# Redesigning a Nanobody Interface Against a Stress Responsive A/B Barrel Domain Protein

The target is a Stress responsive A/B Barrel Domain protein from Planctomycetota.

Target sequence: MAVEHIVWVKFNDGVSEEKKAELVDGLKGLESKVPGIERFTIGKNFTDRAKGFGLGFVVTLESKEALKVYAEHPEHVKVAVELKANAELMAMDYEF

Starting nanobody, numbered sequentially from its first residue: EVQLVESGGGLVQAGGSLRLSCVASGITVSTALLAWYRQPPGNERDWVATILKENLFYADSVKGRFTVSRDNAKNTLYLQMNSLEPEDTATYYCWDVNNDIWGQGTLVTVSS

The two are predicted to dock like this:
Amino acid sequence: MAVEHIVWVKFNDGVSEEKKAELVDGLKGLESKVPGIERFTIGKNFTDRAKGFGLGFVVTLESKEALKVYAEHPEHVKVAVELKANAELMAMDYEF
Amino acid sequence: EVQLVESGGGLVQAGGSLRLSCVASGITVSTALLAWYRQPPGNERDWVATILKENLFYADSVKGRFTVSRDNAKNTLYLQMNSLEPEDTATYYCWDVNNDIWGQGTLVTVSS
């Protein structure tokens, strides 16, 4: 069964626009670097129901095993650590 | 409760070496996602290195000079810093990424 990995991002106060762009570019780069990603989308929130979370991304993975590979992949870990250092994150995973 | 305590900082001449320690409690360093960050005086924290299990990652500015290791028996993370440069002057922190716990930091001053 495929997996949707959904992440909501709220950048911390004081994070520069340059740092935010760097992190977004790093996230976009994962699609070509990490095996098992079927689709990657990322975008700014444009409604008022996200409780202050301004950025979201969805990673479609081919399986739960692919999610584990993604989570521990060197390229993902590099971006994820820096993202978590600069933002509050929420994540949800479901099979379909 | 998770706690991280850094030590090993000090004053060292350019070209010298130091080993920083981060003693952990409430987590197991062999499986935790841990990182070293540094904060130069008057600047933001910069990423230095990350360790997850067997995976080690380094910032380009420290690659080849800094090495992360662990002592599982002492539940301790190390940062070995060689060929130190004045630009390495900073307070160094260890961070338990998933629990969002930082140590108090240890100051490293590299003089010319």
């Amino acid at each position: 069964m495929a997996v949707e990995h959904i992440v909501w991002v709220k950048f911390n106060d004081g994070v520069s626009e340059e740092k935010k762009a760097e992190l977004v570019d790093g996230l976009k780069g994962l699609e070509s670097k990490v095996p098992g990603i079927e689709r990657f989308t990322i975008g700014k929130n444009f409604t008022d129901r996200a409780k202050g979370f301004g950025l979201g991304f969805v990673v479609t993975l081919e399986s739960k095993e692919a999610l584990k590979v993604y989570a521990e992949h060197p390229e993902h870990v590099k971006v994820a650590v820096e993202l978590k250092a600069n933002a509050e994150l929420m994540a949800m995973d479901y099979e379909f | 409760e998770v706690q991280l305590v850094e030590s090993g900082g000090g004053l060292v001449q350019a070209g010298g070496s130091l080993r920083l320690s981060c003693v952990a409690s409430g987590i197991t360093v062999s499986t935790a996602l841990l990182a070293w960050y540094r904060q130069p005086p008057g600047n933001e924290r910069d990423w230095v290195a990350t360790i997850l299990k067997e995976n080690l990652f380094y910032a380009d500015s420290v690659k080849g000079r800094f090495t992360v290791s662990r002592d599982n028996a002492k539940n301790t993370l190390y940062l070995q810093m060689n060929s130190l440069e004045p630009e390495d002057t900073a307070t160094y922190y260890c961070w338990d990424v998933n629990n969002d716990i930082w140590g108090q930091g240890t100051l490293v001053t590299v003089s010319s």

Every structure here is a computed model, and every reported effect on binding comes from a computational interface score, not an experiment.

## 1. L33Y/K53R/F57R

The L33Y/K53R/F57R mutant is predicted to bind more weakly than the starting design. In that design, L33 in CDR1 packs on target V81. In CDR2, K53 forms a salt bridge with target E72, and F57 packs on target P74, V77 and K78. The mutant's contacts cannot be modelled with confidence. R57 would place a positive charge near target K78, a plausible source of repulsion, but the three mutations are not separated. The starting design remains the running best.

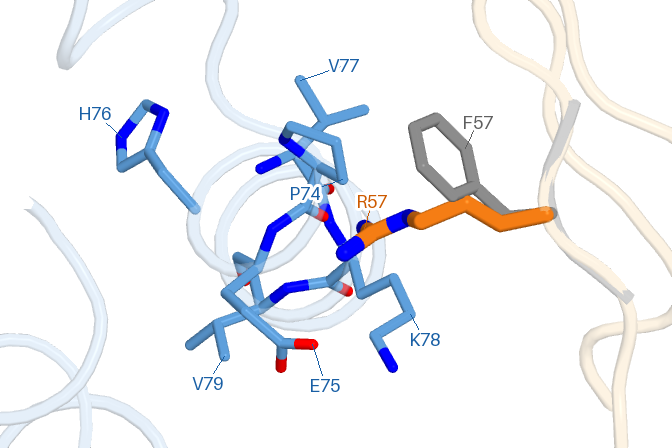
Close-up of F57R laid onto the earlier pose, with the old side chain gray, the new one orange and target residues P74, E75, H76, V77, K78 and V79 blue. The close-ups each come from a single predicted structure, whose polar contacts are dashed; the description keeps to bonds found in a majority of the models.

## 2. N55S

The N55S mutant scores about the same as the running best, which is kept. N55, in CDR2, makes only slight contact with target E72 and P74. The position of S55 is uncertain in the model. Swapping one small polar side chain for another at the edge of the interface probably changes little.

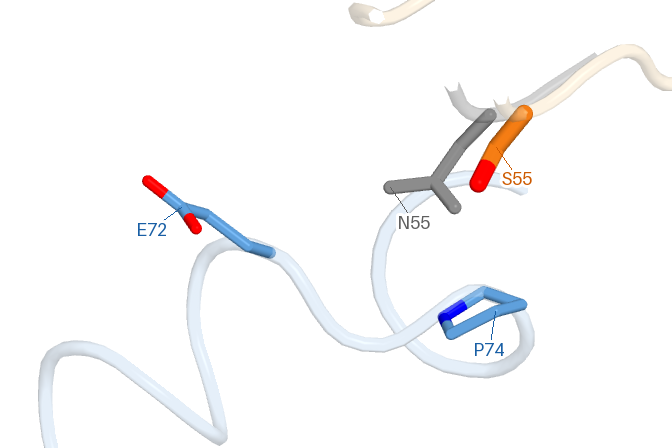
Close-up of N55S, with target residues E72 and P74.

## 3. L33I

The L33I mutant is inferior to the running best by the score. L33 packs on target V81, whereas the contacts of I33 are not resolved confidently. Isoleucine is as hydrophobic as leucine and has the same number of atoms, so neither polarity nor bulk accounts for the loss, and the contacts do not explain it. L33 stays.

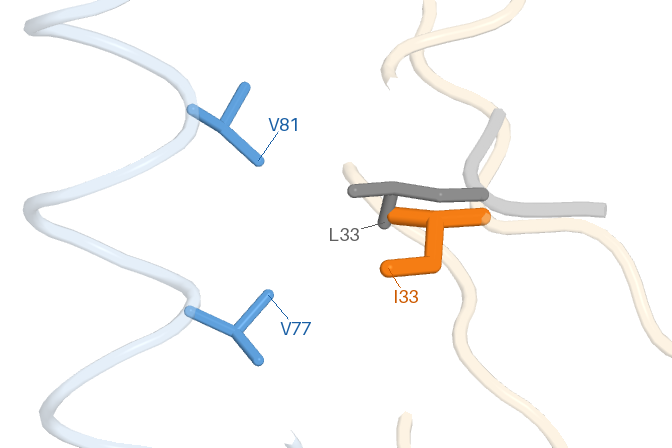
Close-up of L33I, with target residues V77 and V81.

## 4. L52R

The L52R mutant is predicted to bind more weakly, so L52 is retained. This CDR2 leucine packs on target E72, next to the salt bridge that binder K53 makes with the same glutamate. An arginine might be expected to suit a negatively charged neighbor, yet no reliable contacts emerge for R52. The model leaves the result unexplained.

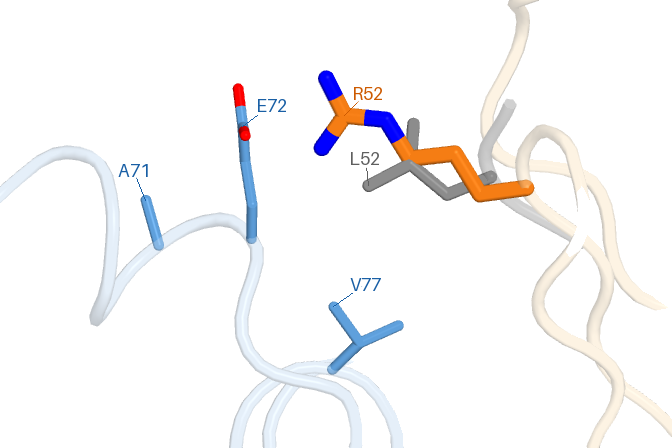
Close-up of L52R, with target residues A71, E72 and V77.

## 5. L33M/W95Y/V97I

By the score, the L33M/W95Y/V97I mutant is inferior to the running best. All three original residues meet the same patch: L33 packs on target V81, W95 in CDR3 on V81, K84 and A85, and V97, also in CDR3, on V81 and K84. None of the replacements has a trustworthy modelled position. The mutations change size and polarity together, so the loss cannot be assigned to any one of them, and the running best is unchanged.

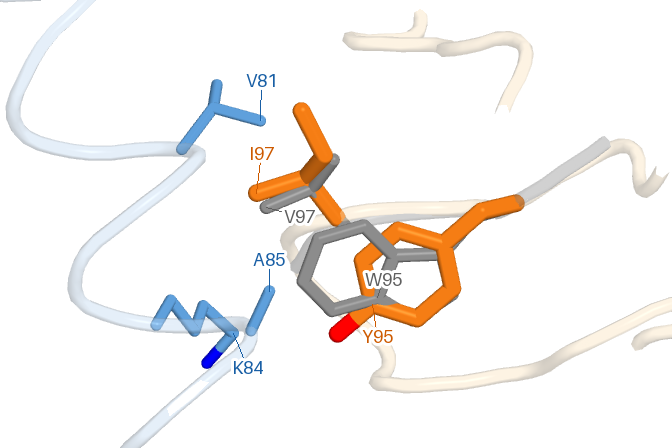
Close-up of W95Y and V97I laid onto the earlier pose, with target residues V81, K84 and A85.

## 6. L33T

The L33T mutant is predicted to bind more weakly than the running best. L33 offers target V81 a hydrophobic side chain; threonine is smaller and carries a hydroxyl group. That added polarity probably suits the valine less well, although the model does not place T33 confidently. The running best keeps L33.

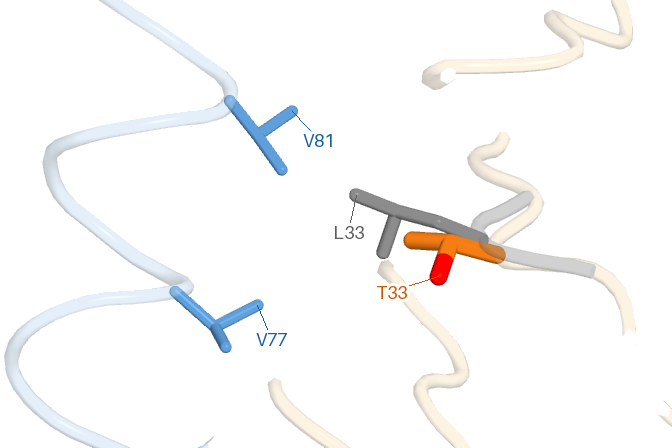
Close-up of L33T laid onto the earlier pose, with target residues V77 and V81.

## 7. W95I

The W95I mutant is also inferior by the score and is not carried forward. W95 packs its broad aromatic side chain on target V81, K84 and A85. Isoleucine is hydrophobic but smaller and not aromatic, which may leave this patch less well covered. Its own contacts remain uncertain.

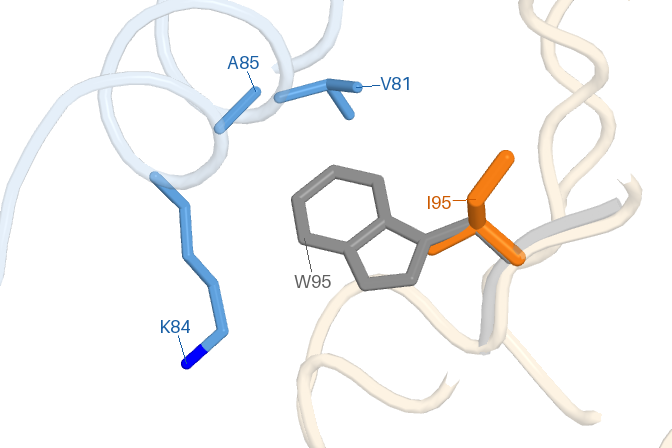
Close-up of W95I laid onto the earlier pose, with target residues V81, K84 and A85.

## 8. W95F

The W95F mutant is predicted to bind more tightly than the running best and replaces it. F95 still packs on target K84 and A85, though no longer on V81, while binder W102 gains packing on A85. Phenylalanine is smaller than tryptophan but remains aromatic and hydrophobic, which may be what this position needs.

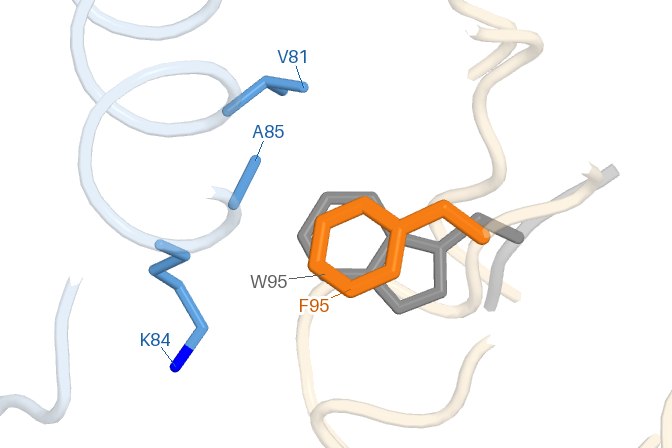
Close-up of W95F, with target residues V81, K84 and A85.

## 9. N98R

The N98R mutant is predicted to bind far more weakly than the new running best, so N98 stays. This CDR3 asparagine lightly touches target K84. Arginine brings a second positive charge close to that lysine, and repulsion is a likely contributor. The model gives no dependable position for R98.

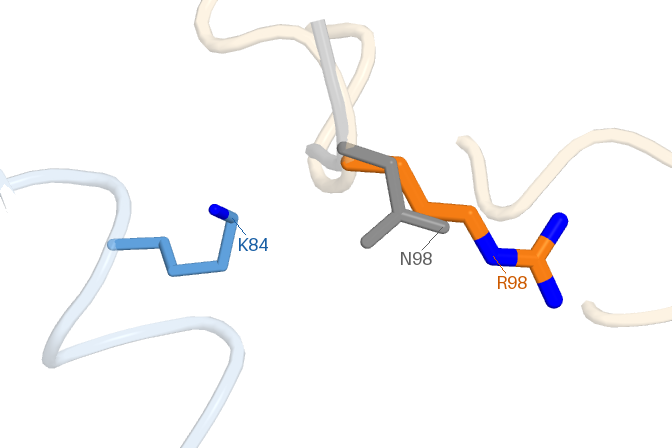
Close-up of N98R laid onto the earlier pose, with target residue K84.

## 10. L33V/A35F/N98D

The L33V/A35F/N98D mutant is far inferior by the score, and the running best stands. L33 packs on target V81, A35 in CDR1 grazes the same valine, and N98 lightly touches K84. The new contacts are unresolved. D98 would bring a charge opposite to that of K84, but any benefit is outweighed within the set. The bulk of F35 is one possible problem; the trial cannot isolate it.

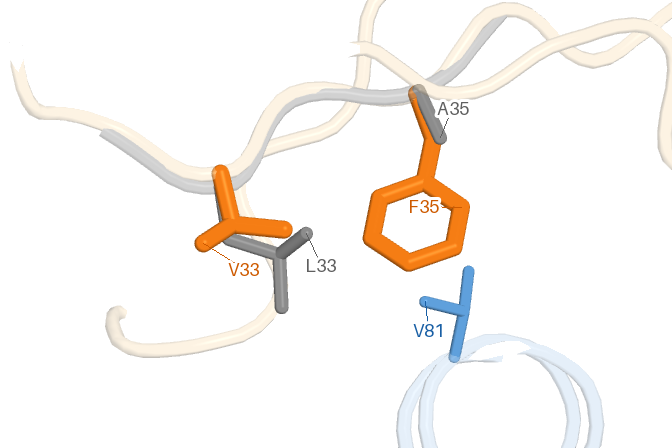
Close-up of A35F and L33V laid onto the earlier pose, with target residue V81.

## 11. V97D/N98W/D100Y

The V97D/N98W/D100Y mutant is predicted to bind far more weakly than the running best, which is retained. V97 packs on target V81 and K84, while N98 and D100 make slight contact with K84. The mutations put a charge at a hydrophobic contact and add two bulky aromatic side chains nearby. Either change could be harmful, but the uncertain model does not distinguish them.

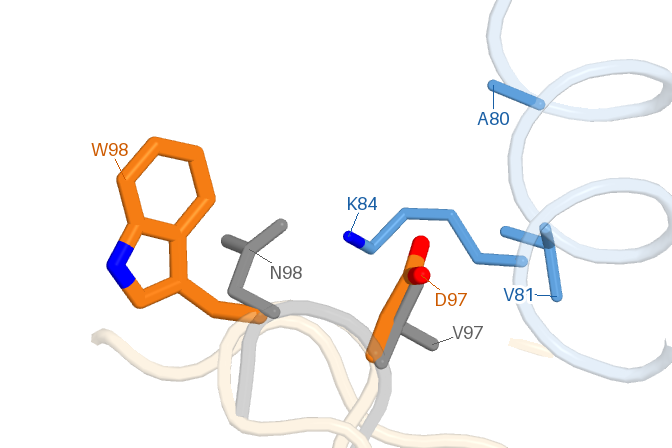
Close-up of V97D and N98W laid onto the earlier pose, with target residues A80, V81 and K84.

## 12. V97Y

The V97Y mutant is far inferior to the running best by the score. V97 is a compact side chain packed on target V81 and K84. Tyrosine is much larger, and the likely difficulty is a lack of room, although Y97 has no clear modelled placement. V97 is kept.

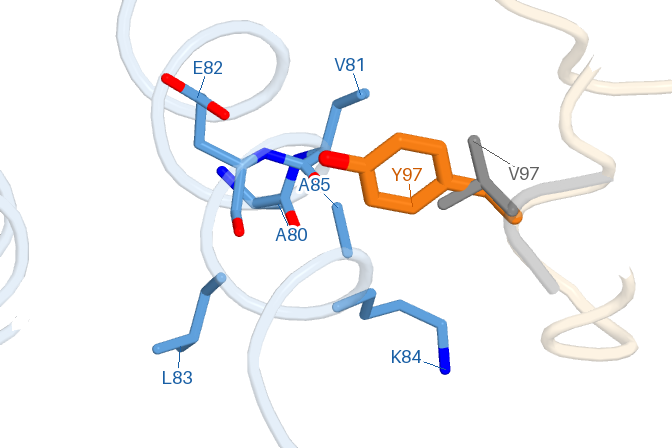
Close-up of V97Y laid onto the earlier pose, with target residues A80, V81, E82, L83, K84 and A85.

## 13. D100R

The D100R mutant is predicted to bind more tightly and becomes the running best. D100, late in CDR3, only touches target K84. R100 hydrogen-bonds to target N12 and to the backbone of K84 and A87, and packs on A87 and E88. Binder N98 also gains a hydrogen bond to K84. Arginine's length and hydrogen-bonding capacity plausibly account for the wider set of contacts.

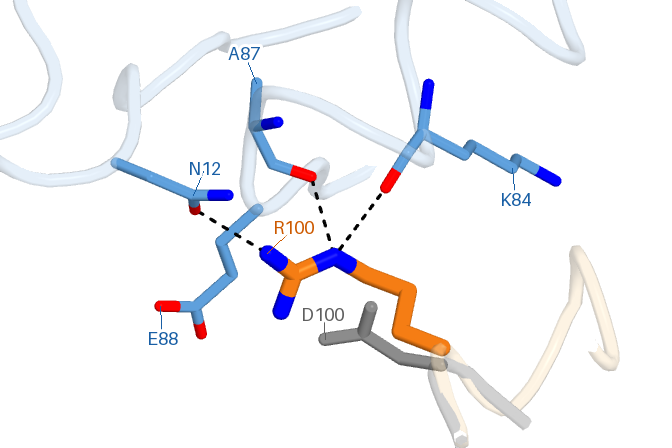
Close-up of D100R, with target residues N12, K84, A87 and E88.

## 14. F95V

The F95V mutant is predicted to bind far more weakly than the running best, so F95 remains. Phenylalanine packs on target K84 and A85; the contacts of V95 are not confidently defined. Valine keeps the hydrophobic character but loses the aromatic ring and much of the size, a probable reason for the drop.

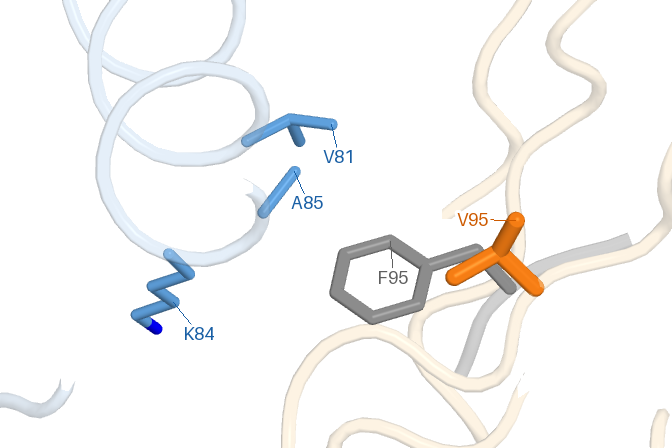
Close-up of F95V, with target residues V81, K84 and A85.

## 15. L33E

The L33E mutant is inferior by the score, and L33 is kept. Where leucine packs on target V81, E33 makes only faint contact with V77 and V81, and binder W47 no longer packs on target E82. A charged side chain is probably a poor partner for two valines.

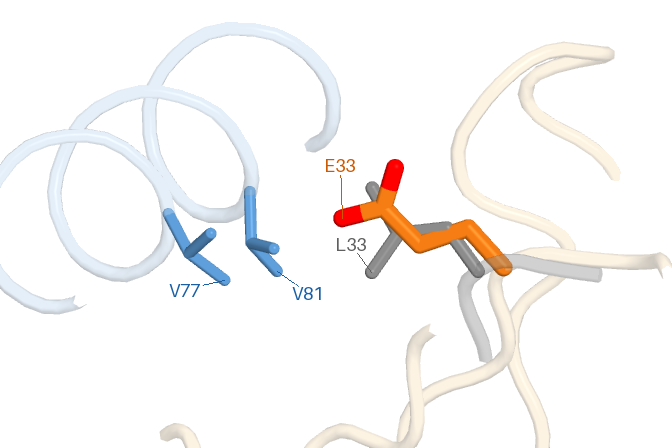
Close-up of L33E, with target residues V77 and V81.

## 16. L33F/F57D/V97A

The L33F/F57D/V97A mutant is predicted to bind far more tightly and becomes the running best. F33 packs on target V77, A80, V81 and K84, where L33 reached only V81. D57 gives up the packing of F57 on P74, V77 and K78 but forms a salt bridge with K78. A97 packs on K84 alone. Binder Y37 loses its packing on V81, and E44 its hydrogen bond to target S16. Broader hydrophobic contact and the new charge pairing plausibly outweigh these losses, but the individual contributions are unknown.

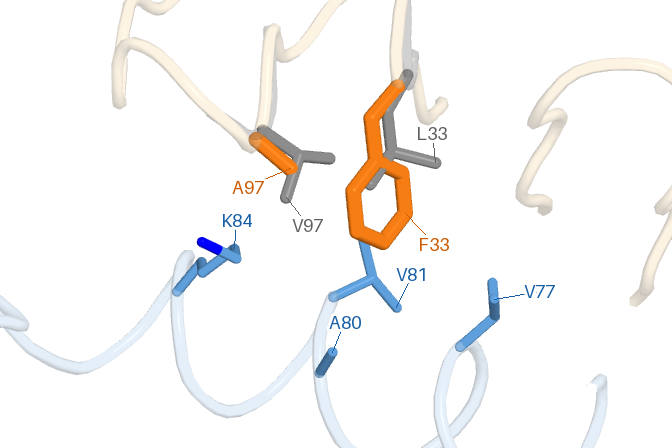
Close-up of L33F and V97A, with target residues V77, A80, V81 and K84.

## 17. F33Y/N55L/D57R

The F33Y/N55L/D57R mutant is predicted to bind more weakly than the running best, which is retained. Y33 gains hydrogen bonds to the backbone of target V77 and V81 but no longer packs on A80. L55 packs on P74 and V77, and F95 gains packing on V81. Against this, R57 packs on P74 without the salt bridge to K78, and A97 loses its packing on K84. Replacing an attractive charge pair with two like charges is a likely cost, though the mutations were tested only together.

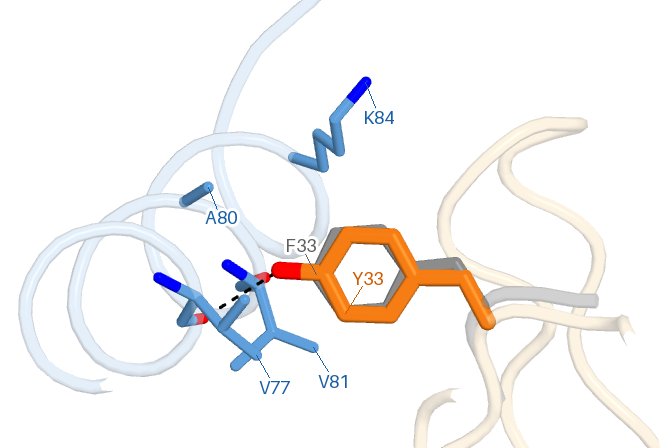
Close-up of F33Y, with target residues V77, A80, V81 and K84.

## 18. K53S/D57N/F95P

The K53S/D57N/F95P mutant is far inferior by the score, so the running best stands. The mutations remove the charges that pair K53 with target E72 and D57 with target K78, as well as the aromatic ring that packs on K84 and A85. Those losses fit the outcome, but their shares cannot be separated, and the new contacts are not modelled confidently.

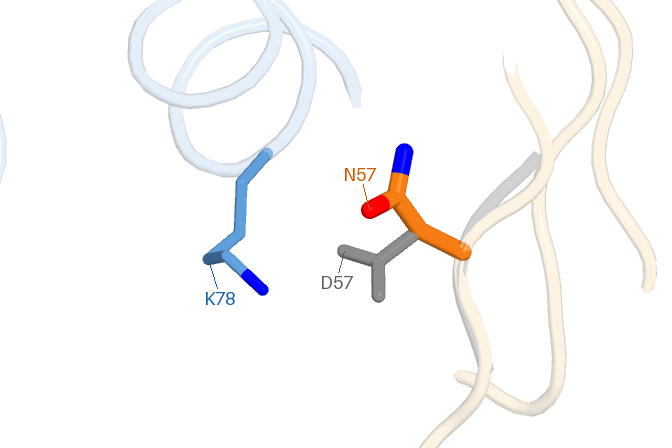
Close-up of D57N laid onto the earlier pose, with target residue K78.

## The final design

The overall best is the L33F/F57D/V97A mutant from trial 16, which also carries W95F and D100R. It is predicted to bind far more tightly than the starting design, and its interface is modelled with confidence.

Final nanobody: EVQLVESGGGLVQAGGSLRLSCVASGITVSTAFLAWYRQPPGNERDWVATILKENLDYADSVKGRFTVSRDNAKNTLYLQMNSLEPEDTATYYCFDANNRIWGQGTLVTVSS

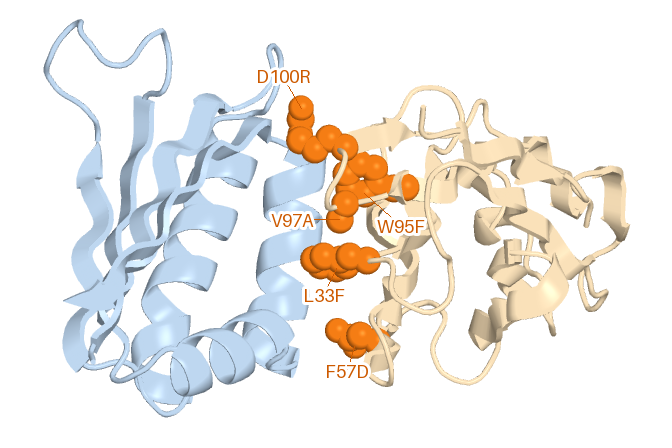
The whole final complex, with the target pale blue, the binder pale orange and the side chains that differ from the start shown as orange spheres.

## What this target favors in a binder

The predictions favor a hydrophobic center edged with matched charges. At binder position 33, a large hydrophobic side chain suits target V77, A80 and V81: phenylalanine appears in the best design, while threonine and glutamate score worse alone. Isoleucine does too, so hydrophobicity is not sufficient. At position 95, phenylalanine is favored over tryptophan, isoleucine and valine, facing K84 and A85.

Position 97 appears to need a small side chain, since tyrosine is strongly disfavored; alanine's own benefit is untested. Position 100 favors arginine, which reaches N12, A87 and E88. Position 98 should avoid arginine beside K84.

In CDR2, K53 pairs with target E72 and D57 with K78. Keeping both charge pairs is reasonable, though each was altered only alongside other mutations. L52 is better left in place than changed to arginine, while position 55 tolerates serine. Framework residues Y37 and W47 also contact the target around E82, but no mutation tested them.